The starting design was a 66-residue minibinder modelled against a nuclear transport factor 2 family protein from Rothia. It met a largely helical face of the target, and the loops beside it, with two strands, several loops and parts of two helices. All structures and binding outcomes described here were computed, and none was measured in an experiment.

Target sequence: MTPDQKLATRFEELIGYIGENNQHLIIEFLTGDFQLTLPNGAVKTAQEWIDDLDEDLFDLDEATLEDIATTAAEETGSATAQVQLVGTAYEQDVTGPHRFEATFTWTFSDWFIKSLKIIRV

Starting binder sequence: MLSEYLIILKRKSSDGRSYYLPIPFLSKKLKKALDEAFDAGDEEKIREVMKDYFPHAEDFIVIRLN

The predicted pose of the binder on its target:
Amino acid sequence: MTPDQKLATRFEELIGYIGENNQHLIIEFLTGDFQLTLPNGAVKTAQEWIDDLDEDLFDLDEATLEDIATTAAEETGSATAQVQLVGTAYEQDVTGPHRFEATFTWTFSDWFIKSLKIIRV
Amino acid sequence: MLSEYLIILKRKSSDGRSYYLPIPFLSKKLKKALDEAFDAGDEEKIREVMKDYFPHAEDFIVIRLN
Repeated sequence: MTPDQKLATRFEELIGYIGENNQHLIIEFLTGDFQLTLPNGAVKTAQEWIDDLDEDLFDLDEATLEDIATTAAEETGSATAQVQLVGTAYEQDVTGPHRFEATFTWTFSDWFIKSLKIIRV
Repeated sequence: MLSEYLIILKRKSSDGRSYYLPIPFLSKKLKKALDEAFDAGDEEKIREVMKDYFPHAEDFIVIRLN
């Protein structure tokens, strides 16, 4: 499996864990400087997002991947995906189509996510 | 005042090579479970907590920091 094929697989796995609110499996993907950007522009650190998942403030019922595109360089990667969400985030209904935009770094012969931006379409 | 933990997972990369992954984040649920297991001095409970929370890890190192 090439690094580019691994990037797509890793992003698909992460989107799946996000749709399940599985913070401990999500933790395994995150770089120490990871940032989440929400549809309203708010930015969360990894620790803030994990805490919010513990408190059910980020609470999805479903995340369905509909499209994915990746670009892998030697040490960095980027990805976009179209994702149908069902659920609530920070007291807002986020049910509907979204675009996920992500950047990754290649470390330990695997991909770890540095940023995720969730955009309502 | 609260104890913190050094957590390192032994993981397999997507191409099957093992590596050590430091986990610099600590969920409140995991912290509570580790506090209880370490307070009991029960190595088997500590192992059960780590396997429950990180089921894909091959092994782990967890050290309570004072």

On the binder's strands, R11 formed a salt bridge with target E28, while Y19 and L21 lay against target F108 and F112. In the following loop, binder F25 sat among target I27, L30, G32, A46 and I50. Further along, binder residues 53 to 56 covered target H24, L25 and E28. This design was the first template, meaning the best design so far, from which a variant was made and against which it was judged.

## Variant 1: F25Y

Predicted affinity decreased with F25Y. The binder's phenylalanine had occupied a mostly nonpolar patch. Tyrosine kept target I27, G32 and A46, reached Q47 and hydrogen-bonded to the G32 backbone, but it lost target L30 and I50. The new polar bond apparently did not repay the lost hydrophobic packing.

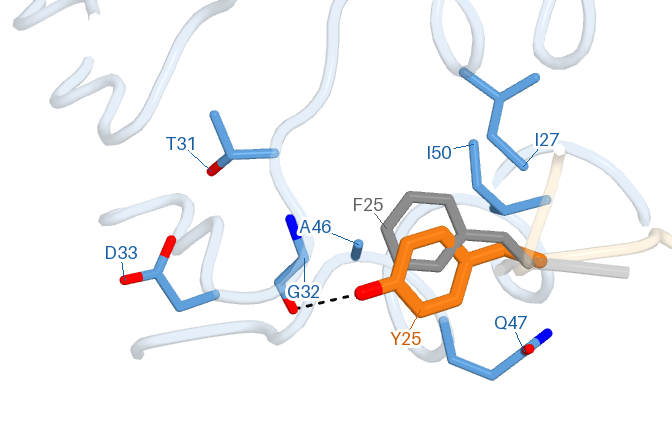
F25Y near target I27, G32, A46, Q47 and I50, with the old side chain gray, the new one orange and target residues blue. Here and below, any dashes link polar atoms that lie close in one sampled model; only those that persist from model to model count as bonds in the text.

## Variant 2: F25L

With F25L, computed binding went down sharply. Leucine gave up the ring's contacts and only grazed target Q47, although neighbouring binder L26 now lay against target I27 and A46. Hydrophobicity alone seemed insufficient here, since the patch probably needed the reach and flat surface of an aromatic ring.

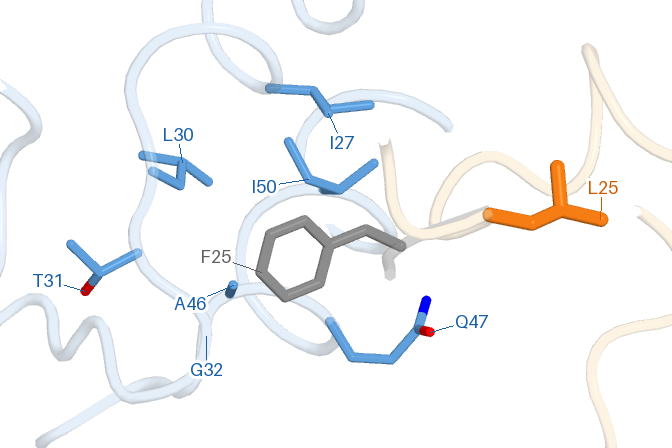
F25L beside target I27, L30, A46, Q47 and I50.

## Variant 3: S13H

S13H brought a large decrease in predicted affinity. The serine, on the binder's first strand, had rested against target S109. With histidine the binder could not be placed reliably, leaving no new contacts to interpret. A rigid ring may have been hard to accommodate beside this target loop.

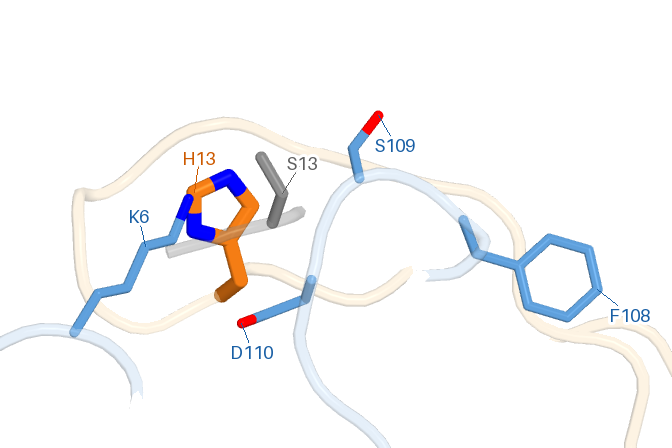
S13H with target K6, F108, S109 and D110.

## Variant 4: L26Y

Computed binding went far down after L26Y. This binder loop residue hydrogen-bonded to target Q47 through its backbone both before and after. Its neighbours changed, however: binder S27 left target H24 for D54, and the backbone of binder K28 switched from target D54 to D51. Tyrosine may have shifted the loop, though its own contacts did not explain the loss.

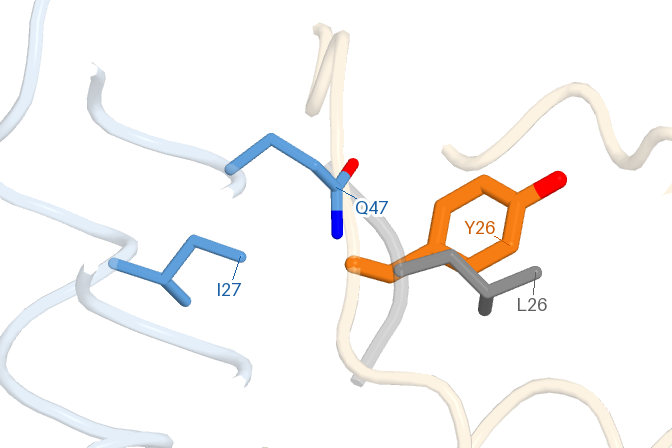
L26Y near target I27 and Q47.

## Variant 5: L30Y

The substitution L30Y, in the binder's first helix, decreased predicted affinity greatly. Leucine had only brushed target H24, whereas tyrosine packed against it. Meanwhile binder S27 lost its hydrogen bond and packing with that histidine, and binder Y19 lost target F112. The larger side chain seemed to gain its contact by displacing more useful ones.

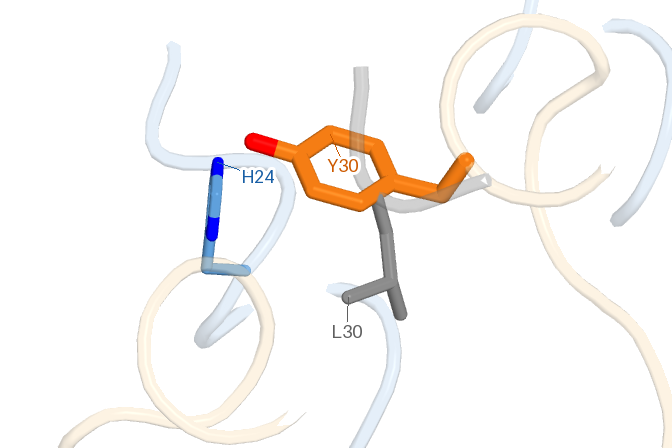
Binder L30Y next to target H24.

## Variant 6: H56L

H56L sent computed binding down. The binder's loop histidine had touched target L25. Leucine kept that contact, added target E28 and F29, and made a backbone hydrogen bond to E28. Despite these gains, binder S27 again came away from target H24, which may have outweighed the richer local packing.

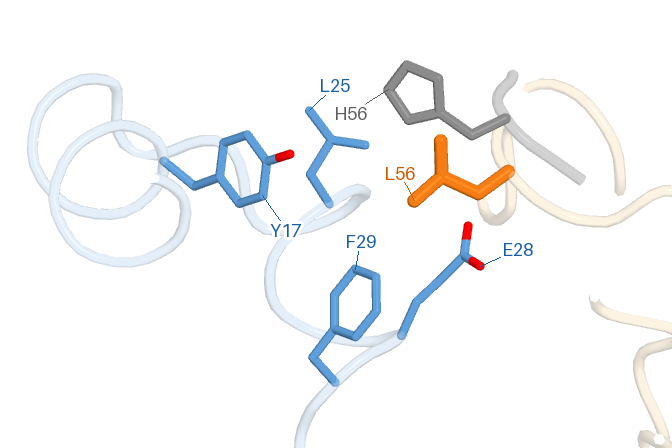
H56L among target Y17, L25, E28 and F29.

## Variant 7: Y19A

Predicted affinity decreased steeply with Y19A. From the binder's second strand, tyrosine had lain against the aromatic rings of target F108 and F112. Alanine offers only a methyl group, and the modelled complex no longer had a trustworthy arrangement. This suggested that the aromatic cluster helped anchor the binder.

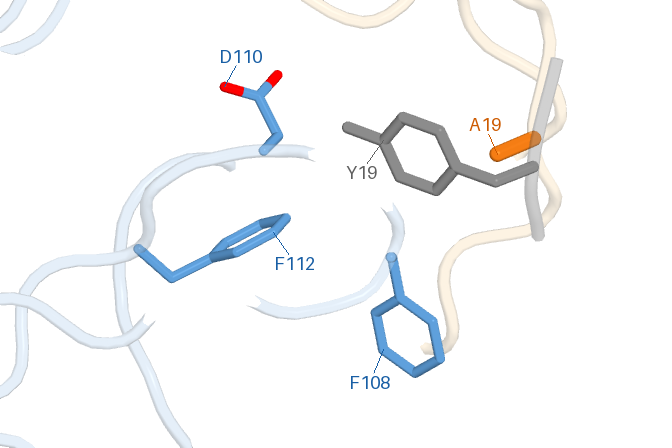
Y19A facing target F108, D110 and F112.

## Variant 8: S13Y/F25Q/H56I

Together, S13Y/F25Q/H56I drove computed binding far down. The original residues had touched target S109, the nonpolar patch and target L25, respectively, but the variant's placement was too uncertain to read. Losing the ring at binder position 25 was a plausible cause. However, all three positions had already been sensitive to change, so no single substitution could take the blame.

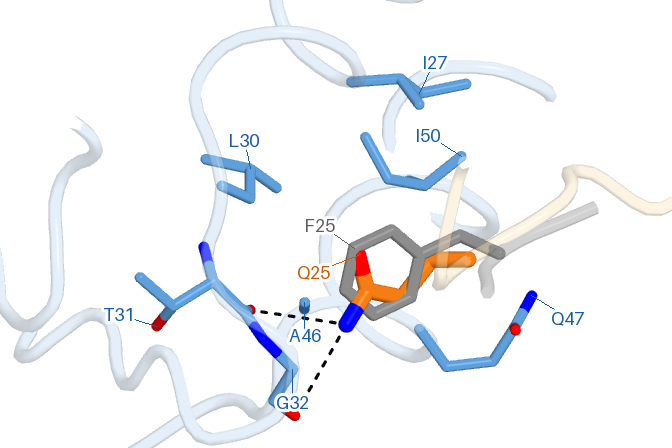
F25Q with target I27, L30, G32, A46 and I50.

## Variant 9: Y53M

Predicted affinity increased with Y53M, and this variant became the template. In the binder's second helix, tyrosine and methionine both packed against target H24, so the contacts did not explain the gain. One possibility is that the slimmer, flexible methionine fitted more comfortably against a histidine that other binder residues also approached.

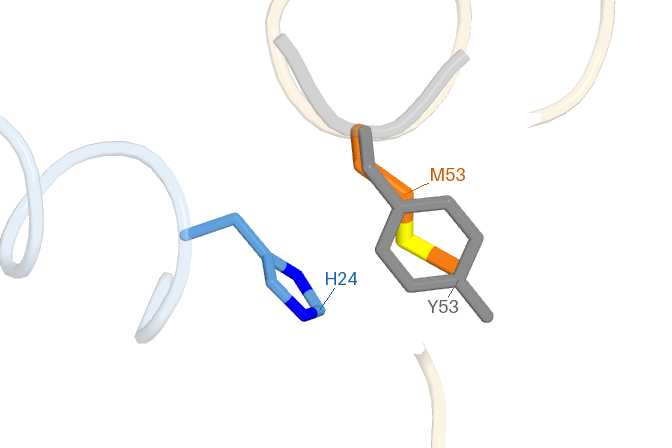
Y53M beside target H24.

## Variant 10: L30S

On the template carrying M53, L30S decreased predicted affinity. Serine replaced a glancing contact with hydrogen bonds to target Q23 and H24. Elsewhere, binder S27 lost its hydrogen bond to target H24 and bonded to Q23, binder I23 lost target I27, and binder F25 lost target G32. As with tyrosine at this position, engaging H24 more directly seemed to unsettle the preceding binder loop.

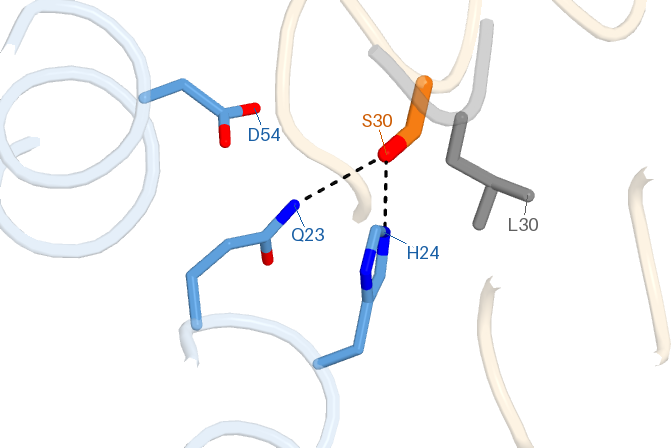
Binder L30S near target Q23, H24 and D54.

## Variant 11: S14L

Computed binding went up with S14L, which joined Y53M in the template. The binder's loop serine had touched only target K6, while leucine spread across target M1, K6, T9 and R10. Lysine and arginine have long hydrocarbon stems beneath their charges, so this polar-looking surface could plausibly accommodate a hydrophobic side chain.

Nearby, binder R11 gained a hydrogen bond to the target E28 backbone, binder D15 formed a salt bridge with target K6, and binder Y19 reached target D110. These may also have helped, although binder S13 lost its packing against target S109.

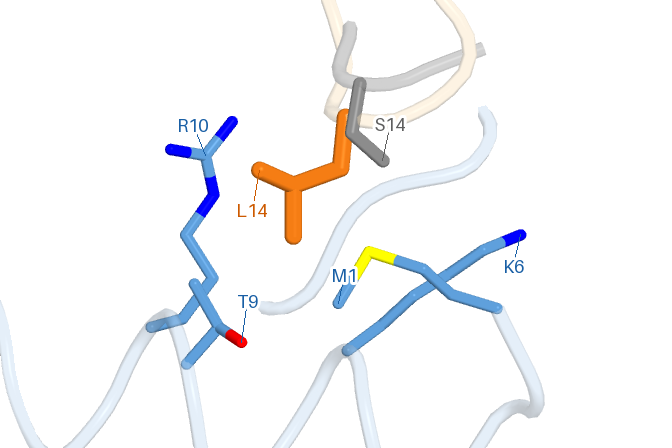
S14L with target M1, K6, T9 and R10.

## Variant 12: F25Y

Repeated on the template carrying L14 and M53, F25Y again decreased predicted affinity. Tyrosine hydrogen-bonded to the backbone of target T31 and G32, and this time it retained target L30. It still exchanged target I50 for Q47. Two different templates thus suggested that the site suited a plain ring better than one bearing a hydroxyl, which is costly to remove from water.

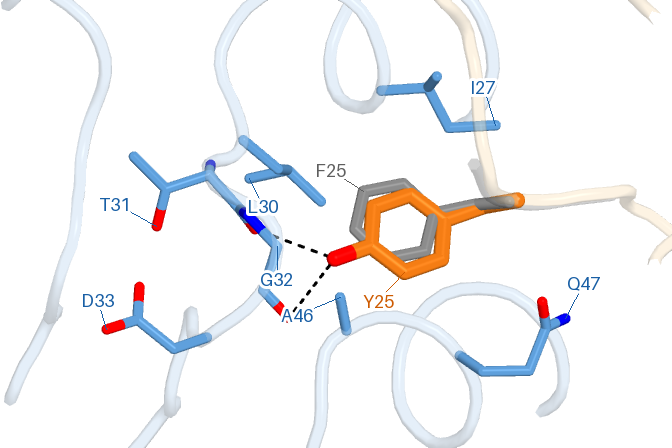
F25Y among target I27, L30, T31, G32, A46 and Q47.

## Variant 13: R11P

R11P made computed binding go down steeply. Although close to the like charge of target R10, the binder's arginine had held target E28 through packing, a salt bridge and a hydrogen bond to its backbone. No dependable binding geometry emerged with proline. Proline removes the charge and also fits poorly in most strands, so either effect could have been responsible.

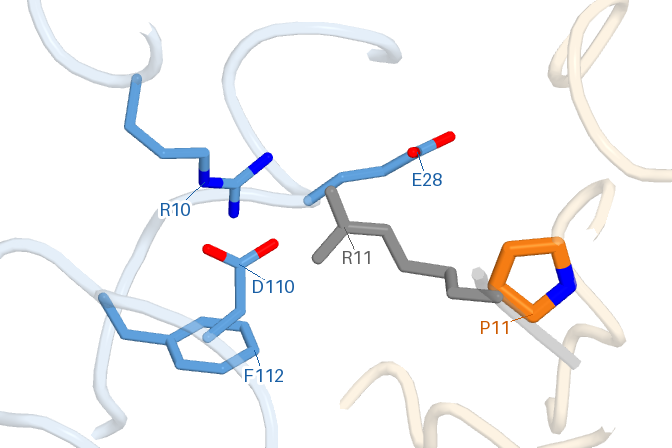
R11P near target R10, E28, D110 and F112.

## Variant 14: I7L

Predicted affinity was essentially unchanged by I7L, and the template stayed as it was. Neither side chain at this position on the binder's first strand made a lasting target contact. A few contacts elsewhere dropped out without evident cost, including the hydrogen bond from binder R11 to the target E28 backbone.

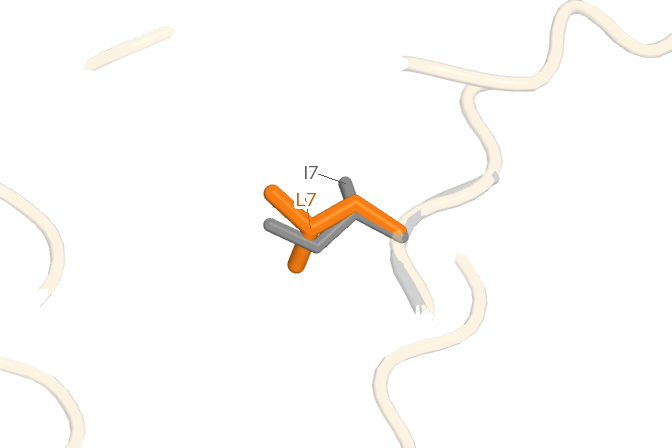
I7L, with no target residue near enough to be drawn.

## Variant 15: I7L/S13N/L26F

The combination I7L/S13N/L26F increased predicted affinity, and all three substitutions entered the template. Binder L7 still had no steady target partner. At binder position 13, serine had only skimmed the target, whereas asparagine hydrogen-bonded to the target S109 backbone and packed against D110. Binder F26 kept the backbone hydrogen bond to target Q47, while binder F25 traded target I50 for Q47.

The asparagine offered the most visible explanation, but neither S13N nor L26F was tried alone, so the gain belonged to the combination. The earlier results with S13H and L26Y had evidently not ruled out other residues at those positions.

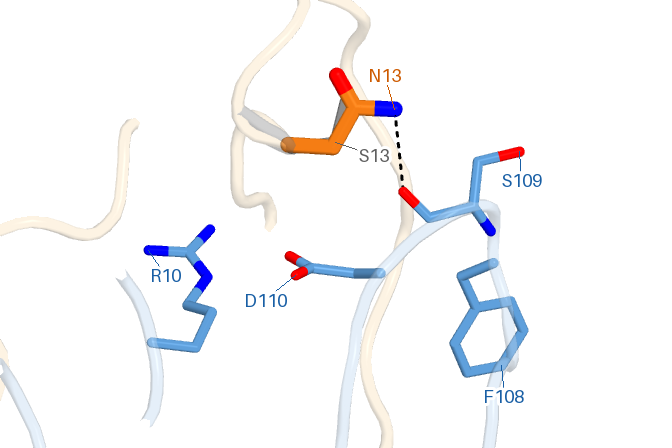
S13N beside target R10, F108, S109 and D110.

## Variant 16: F25N/E48D/M53Y

With F25N/E48D/M53Y, computed binding went down by a wide margin. Binder N25 retained only target Q47, losing target L30, T31, G32 and A46. Binder position 48 had no steady target contact in either form, and position 53 stayed against target H24. Binder Y19 also lost target D110, and binder K28 lost its salt bridge to target E55. Emptying the nonpolar patch and reversing Y53M probably both contributed, though their effects were not separated.

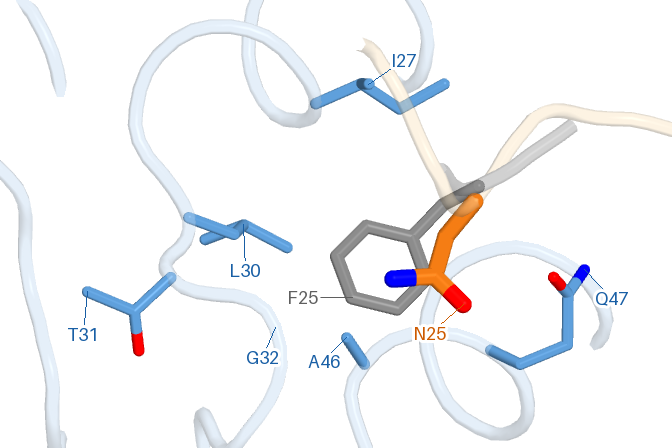
F25N with target L30, T31, G32, A46 and Q47.

## The final design

The best design was variant 15, which carried I7L/S13N/S14L/L26F/Y53M relative to the start. Its predicted affinity was far higher than that of the starting design, and its interface was modelled with confidence.

Final binder sequence: MLSEYLLILKRKNLDGRSYYLPIPFFSKKLKKALDEAFDAGDEEKIREVMKDMFPHAEDFIVIRLN

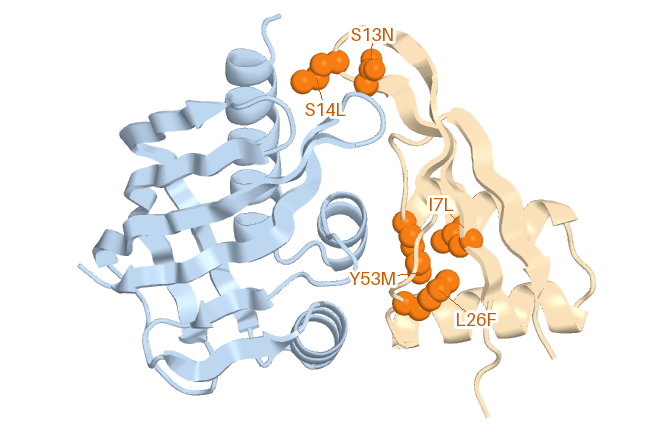
The whole final complex, with the target pale blue, the binder pale orange and side chains that differ from the start shown as orange spheres.

## What this target wants from a binder

The predictions favored two aromatic anchors on the binder. One was F25, against target L30, T31, G32, A46 and Q47, where every variant that replaced it did worse. The other was Y19, working beside L21 against target F108 and F112. They also favored keeping binder R11 paired with target E28, although proline was the only alternative tried.

Around these anchors, the predictions preferred leucine at binder position 14, against the start of the target chain, and methionine over tyrosine at position 53, against target H24. A compact hydrogen-bonding asparagine at position 13 and phenylalanine at 26 were favored as part of a combination.

The computed results argued against smaller or more polar side chains at binder position 25, rings at 13, alanine at 19, proline at 11 and tyrosine at 26. They also argued for leaving binder L30 and H56 in place and preserving the hydrogen bond from binder S27 to target H24, since predicted affinity decreased in every variant that lost it. New contacts at a substituted position often failed to help when established ones nearby gave way.